# Design review: a minibinder against a bacterial enamine/imine deaminase

Target, the enamine/imine deaminase: MSKKQAFGASHVPLSPAVRAGDTVYISGQVPMGADGKIVDGGIEVQTAQVLENIKAALALAGASMEDVVKTTIWLEDARDFGRMNAIYATYFPKDPPARTTVESRLMIDIKIEIEAIAYAPQK

Starting binder, 68 residues: GYSEEEQEEAFEEYYAEAMEYTDDEERAEMLAIVMYYAWYNGDEEWLSDIRANAGRLAASGNILDLIR

This is the structural model for those sequences.
């Protein structure tokens, strides 16, 4: 396939998921719930919501969490690292992807954002 | 930190504890993972909260039930 394929819609200039051949790129996910609002709660709640949103975005491009080879995590507060890891581990219990985690201010009032890259050959 | 042997033993203990709440292996694994990390991080307060809410995880399979 010589062209990229975009999946999902957004009101900002990004695609939730983009497939280029066997590789799927997931835009940074924020802890937005089904009602379109950022979920209330601490790092535990927001980590779970972000990872559910990554799972949903992967599915748009025909991929799953086990296909993920790299994640990047932005934490607003480095002190959340321990509890974030606990929740994160439930989504990647075996052979977790390569990872980068950094403390950073985020573009909106949230505790966490995660982007993912998957290797998911079609057929 | 803990030795590799201590880490494996602790996880097995938390998995055994989790199985007291549910016979669903996937739900038990989720619960055990969270309890294990709470213990590993020295987060005694969170470990206590997790135990207080373990029945809801067993009933629903939703990890958010561990944290209210």

The site lay across two helical stretches of the target, one from Glu44 to Glu52 and the other from Gly82 to Tyr91. In the starting design, Ile33, Tyr37 and Asn41 of binder helix 2 lay along the second stretch, where binder Asp43 also formed a salt bridge with target Arg83. Trp46 of binder helix 3 spanned both stretches. From binder helix 4, Leu64 and Ile67 covered the first stretch, while Ile63 reached target Thr90.

All structures and binding effects here were computed, and would need experiments to confirm them.

## Around target Arg83

The binder was given the edits D43Q+W46R, and the predicted outcome was a steep decline in binding. Binder Asp43 had paired with target Arg83, and Trp46 had rested on target Glu44, Arg83, Ala86 and Ile87. The variant had no reliable placement on the target. Removing a negative charge while adding a positive one beside Arg83 was plausibly unfavorable, though neither edit was isolated.

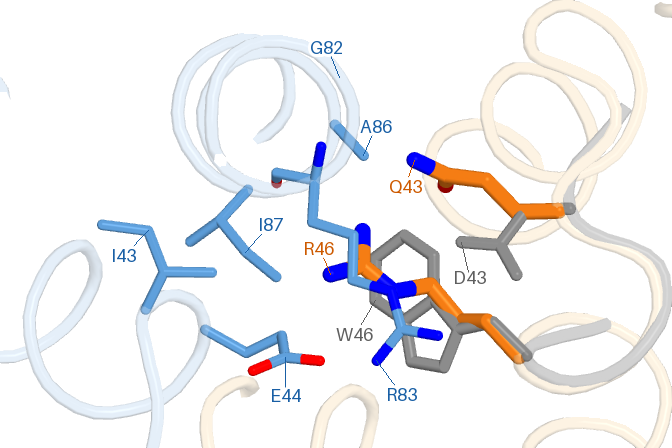
D43Q+W46R laid onto the earlier pose near target Glu44, Arg83, Ala86 and Ile87, with old side chains gray, new ones orange and target residues blue. In every panel, a dashed line is a polar contact in that particular model; the text goes by what most predictions agree on, which may be fewer bonds.

Relative to the starting design, W46F was predicted to bind better. The smaller ring kept its contacts with target Glu44 and Arg83 and gave up Ala86 and Ile87. Lost contacts did not explain a gain, although phenylalanine may have fitted more easily against the carbon portions of those two charged side chains. This variant became the working design.

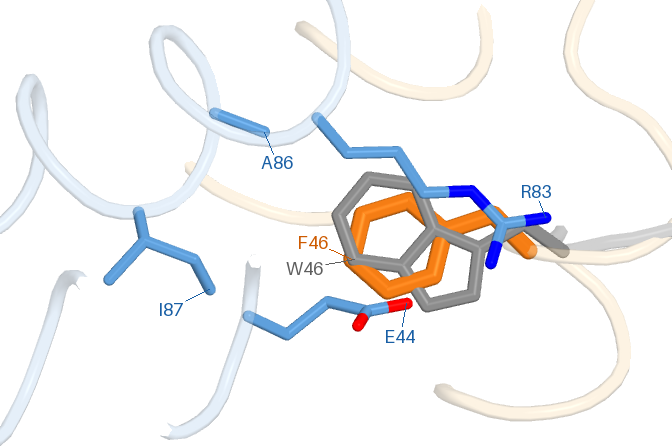
W46F beside target Glu44, Arg83, Ala86 and Ile87.

Next came F46M+I63Y, and computed affinity worsened sharply. In the working design, binder Phe46 lay against target Glu44 and Arg83, and binder Ile63 against target Tyr91. No dependable binding mode emerged after the edits. Either the missing ring at 46 or the added bulk at 63 could have been responsible.

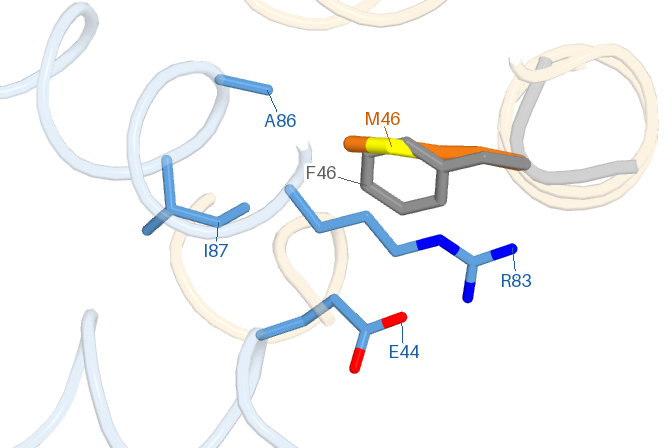
F46M laid onto the earlier pose, with target Glu44, Arg83, Ala86 and Ile87.

## Binder helix 4 and target Ala48

With L64F, the binder was predicted to grip the target better. Leucine had touched target Val45 and Ala48, whereas phenylalanine lay along Ala48, Gln49 and Glu52. The small side chain of Ala48 probably left room for a flat ring to cover more of that helix. L64F joined W46F in the working design.

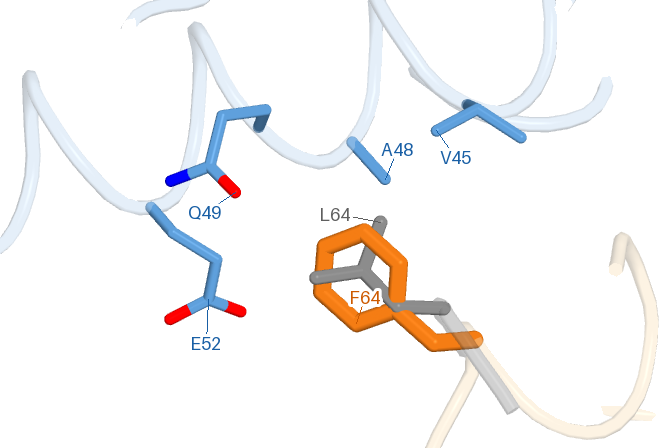
L64F against target Val45, Ala48, Gln49 and Glu52.

## Binder helix 2 along target Asn85 to Thr90

The complex bearing M30R+Y37R was modelled as far looser than that of the working design. Binder Met30 had contacted target Thr90, and Tyr37 had covered target Ala86 and Ala89. The variant could not be placed with confidence. That uncharged patch presumably offered little to repay the burial of arginine, but the two edits could not be separated.

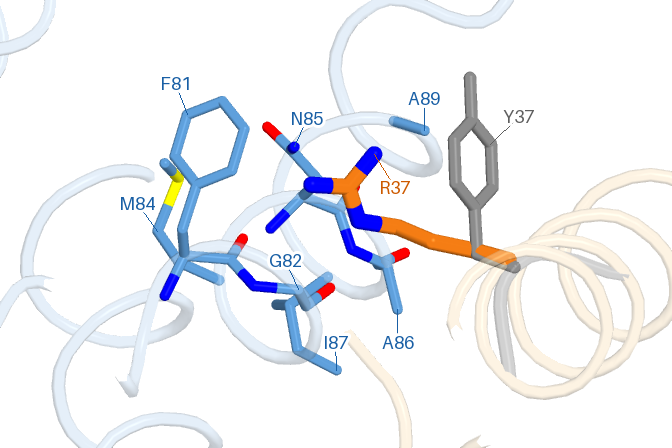
Y37R laid onto the earlier pose, near target Asn85, Ala86 and Ala89.

V34I+Y37I was flagged for a large predicted loss of affinity. Binder Val34 had only grazed target Ala86 and Thr90, while Ile34 pressed on Ile87 and Thr90. The binder shifted, taking position 37 from target Ala86 and Ala89 over to Ala48. Binder Asn41 also lost its packing against target Gly82, as did binder Ile67 against target Glu44. The new contacts apparently did not make up for the old alignment.

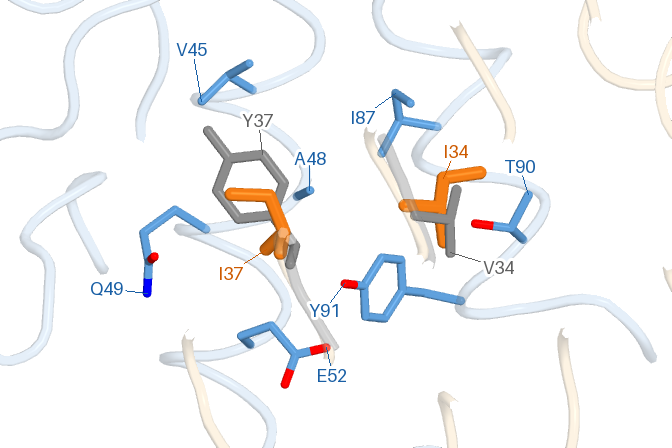
V34I+Y37I with the old binder laid onto the new pose, near target Ala48, Ile87 and Thr90.

The single edit Y37T was made, and the computed outcome was a steep decline. Without the tyrosine over target Ala86 and Ala89, no convincing pose remained. Threonine was probably too short to cover these alanines. All three replacements at binder position 37 were consistent with a need for a broad ring, though only this one was tested alone.

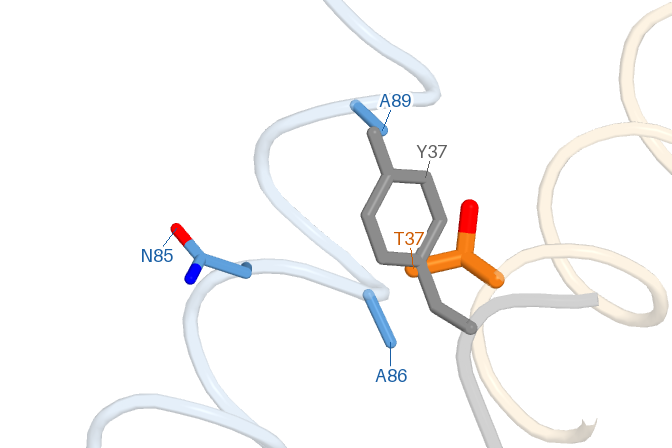
Y37T beside target Asn85, Ala86 and Ala89.

Compared with the working design, M30T was expected to bind better. Both side chains touched target Thr90, and binder Ile63 now gained a contact with it too. The shorter threonine may have let the neighboring binder helix settle closer. M30T was carried forward.

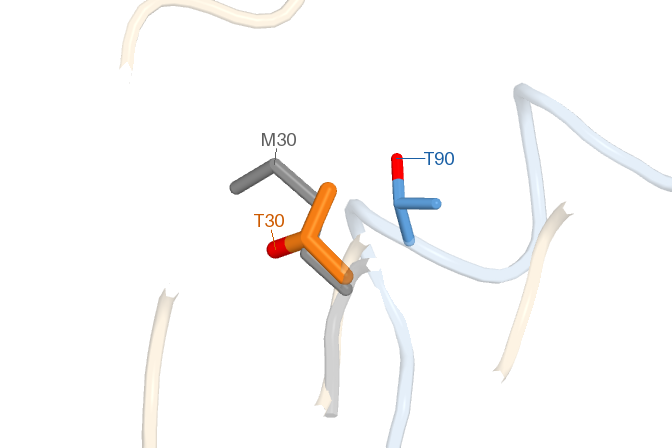
M30T next to target Thr90.

## Packing and charge across both target helices

F64W followed, and predicted affinity worsened greatly. In the working design, binder Phe64 by now touched target Val45, Ala48, Gln49 and Glu52. Tryptophan kept all but Glu52. That modest difference hardly explained so large a loss, though the bigger ring may have sat poorly on the helix.

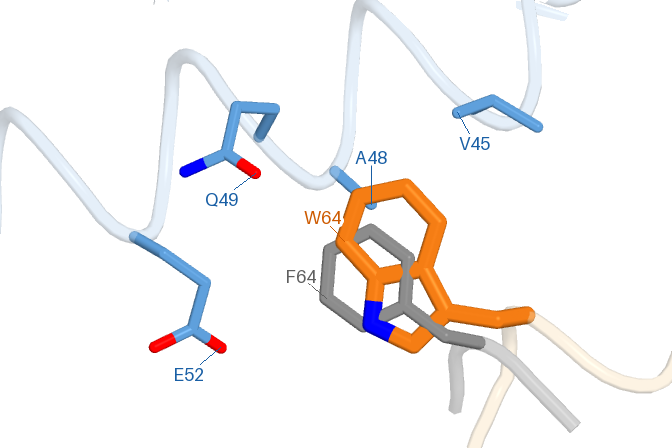
F64W against target Val45, Ala48, Gln49 and Glu52.

With V34F, the modelled grip on the target was far worse. Valine had just brushed target Ala86, Ile87 and Thr90, and the phenylalanine variant found no reliable pose. Together with the shift seen when Ile34 was present, this suggested that the space had little room for a larger side chain.

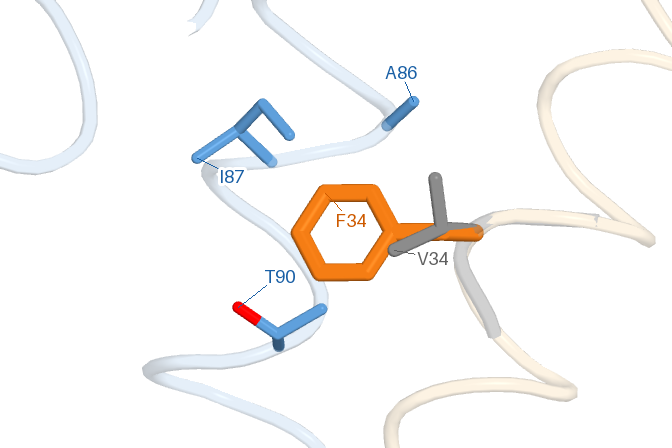
V34F laid onto the earlier pose, with target Ala86, Ile87 and Thr90.

The complex carrying F46M alone was predicted to be much looser. The ring against target Glu44 and Arg83 was gone, and the binder's placement became uncertain. Methionine was therefore damaging even without I63Y. Since tryptophan and phenylalanine both supported a pose, the position seemed to need a rigid aromatic face as well as hydrophobicity.

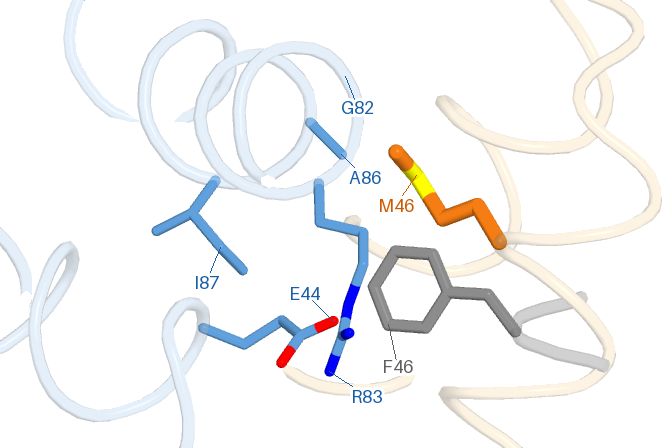
F46M near target Glu44, Gly82, Arg83, Ala86 and Ile87.

E45D+F64H drew a flag for a large computed affinity loss. Binder position 45 only skimmed target Arg83, before and after. His64 retained target Ala48 and Gln49 but lost Val45 and Glu52, and binder Ile63 came away from target Thr90. The smaller, more polar ring was the likelier cause, although it was not isolated.

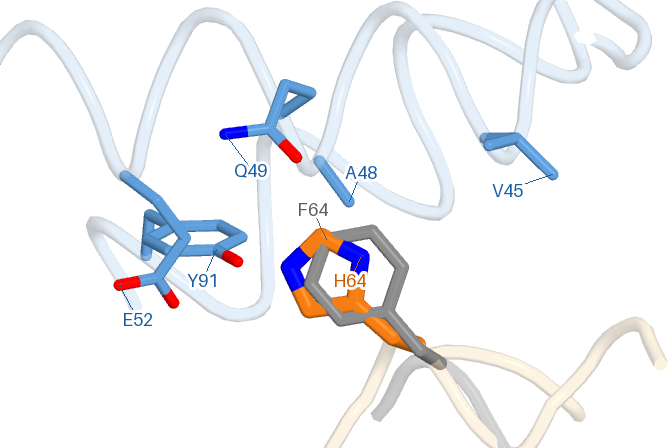
F64H with target Val45, Ala48, Gln49, Glu52 and Tyr91.

The edit D43A was introduced, and predicted binding declined severely. Alanine could not replace the salt bridge to target Arg83, and no trustworthy pose was found. This pointed to the charge pair as an anchor, in line with the earlier variant containing D43Q, though aspartate may also have shaped the binder's loop.

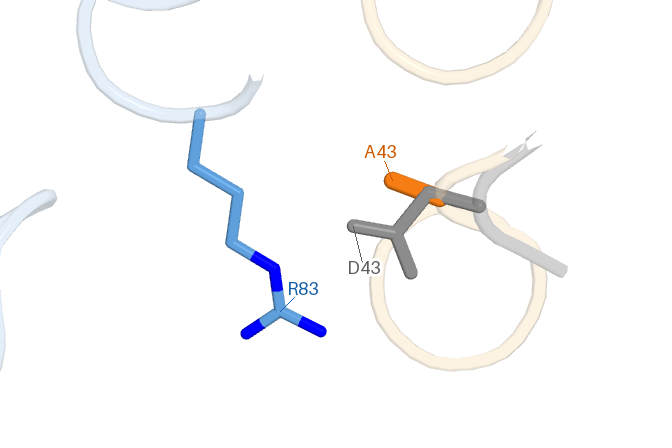
D43A laid onto the earlier pose, opposite target Arg83.

Against the working design, F64L was predicted to bind far worse. The restored leucine held only target Ala48, losing Val45, Gln49 and Glu52, and binder Ile63 again left target Thr90. The reversal supported the idea that phenylalanine's reach along this helix mattered.

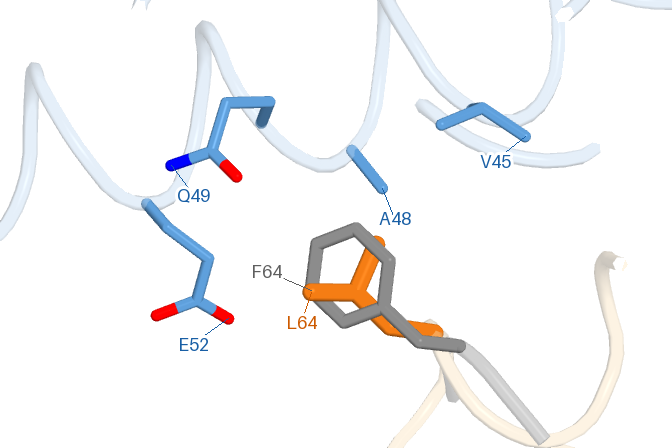
F64L against target Val45, Ala48, Gln49 and Glu52.

I33L was tried, and computed affinity worsened. Isoleucine had sat on target Ala89 and Thr90, whereas leucine touched Thr90 and the loop residue Pro93. The two side chains are the same size, so the different branching probably drew the packing away from Ala89.

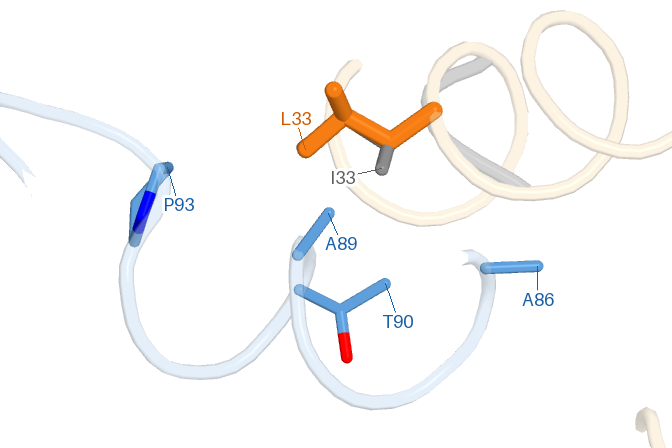
I33L near target Ala86, Ala89, Thr90 and Pro93.

With E45Q+F64T, the binder was expected to hold the target far more weakly. Binder Gln45, like the glutamate, made only glancing contact with target Arg83. Thr64 scarcely reached target Ala48 and lost the ring's other contacts. That uncovered surface was the more plausible explanation, though E45Q could have contributed.

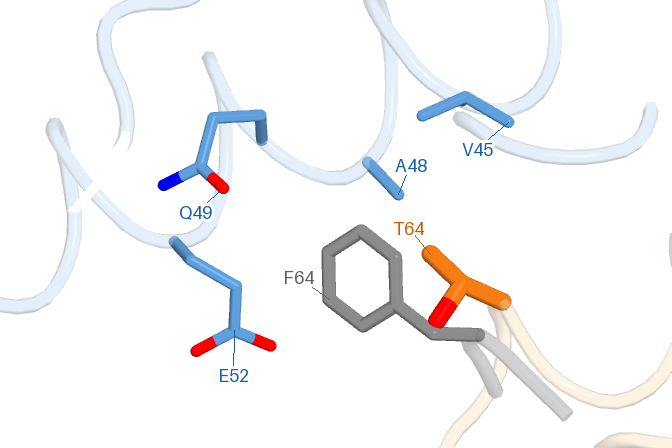
F64T beside target Val45, Ala48, Gln49 and Glu52.

## Binder helix 3 beyond the contact surface

The complex bearing G55P+L57F was predicted to be tighter than that of the working design. Neither binder position touched the target consistently, before or after, and binder Ile63 lost its contact with target Thr90. The contacts thus did not explain the gain. An effect on the binder's own fold was possible, since proline restricts the backbone and phenylalanine can add internal packing, but neither edit could be credited alone. Both were kept.

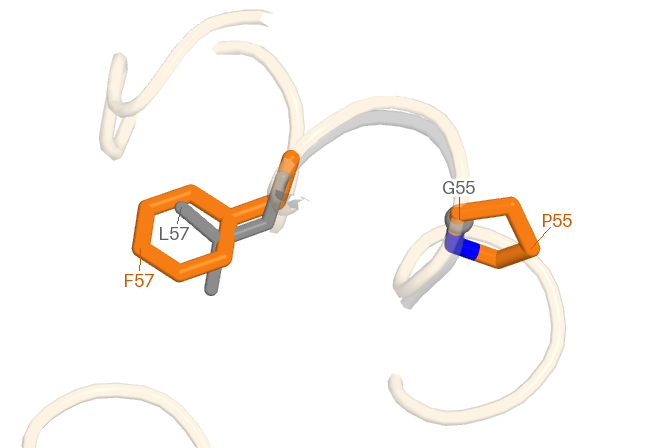
G55P+L57F, with no target residue close enough to be drawn.

## The whole interface

The best design carried M30T+W46F+G55P+L57F+L64F. It was predicted to bind far better than the starting design, with a confidently modelled interface.

Final binder: GYSEEEQEEAFEEYYAEAMEYTDDEERAETLAIVMYYAWYNGDEEFLSDIRANAPRFAASGNIFDLIR

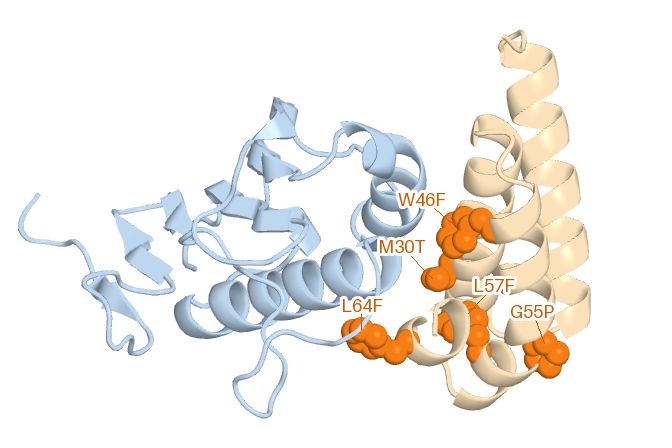
The final complex, with the target pale blue, the binder pale orange and side chains that differ from the start as orange spheres.

The predictions favored three aromatic side chains and one charge pair. Binder Tyr37 covered target Asn85, Ala86 and Ala89, binder Phe46 lay against target Glu44 and Arg83, and binder Phe64 spanned target Val45, Ala48, Gln49 and Glu52. Phenylalanine outperformed tryptophan at both 46 and 64. Binder Asp43 supplied the negative charge opposite target Arg83.

Near target Thr90, the predictions preferred compact, beta-branched binder residues: Thr30, Ile33 and Val34. The contact from binder Ile63 to Thr90 appeared dispensable. Binder Asn41 hydrogen-bonded to the backbone of target Gly82, and binder Ile67 and Arg68 touched target Val45, but these positions were never varied. Away from the interface, binder Pro55 and Phe57 were favored as a pair.

The predictions argued against replacing any of the three rings with a nonaromatic side chain, removing the charge at binder position 43, adding bulk at 34 or moving away from phenylalanine at 64. Arginines introduced at binder positions 30, 37 and 46 also fared poorly, though only in combined edits.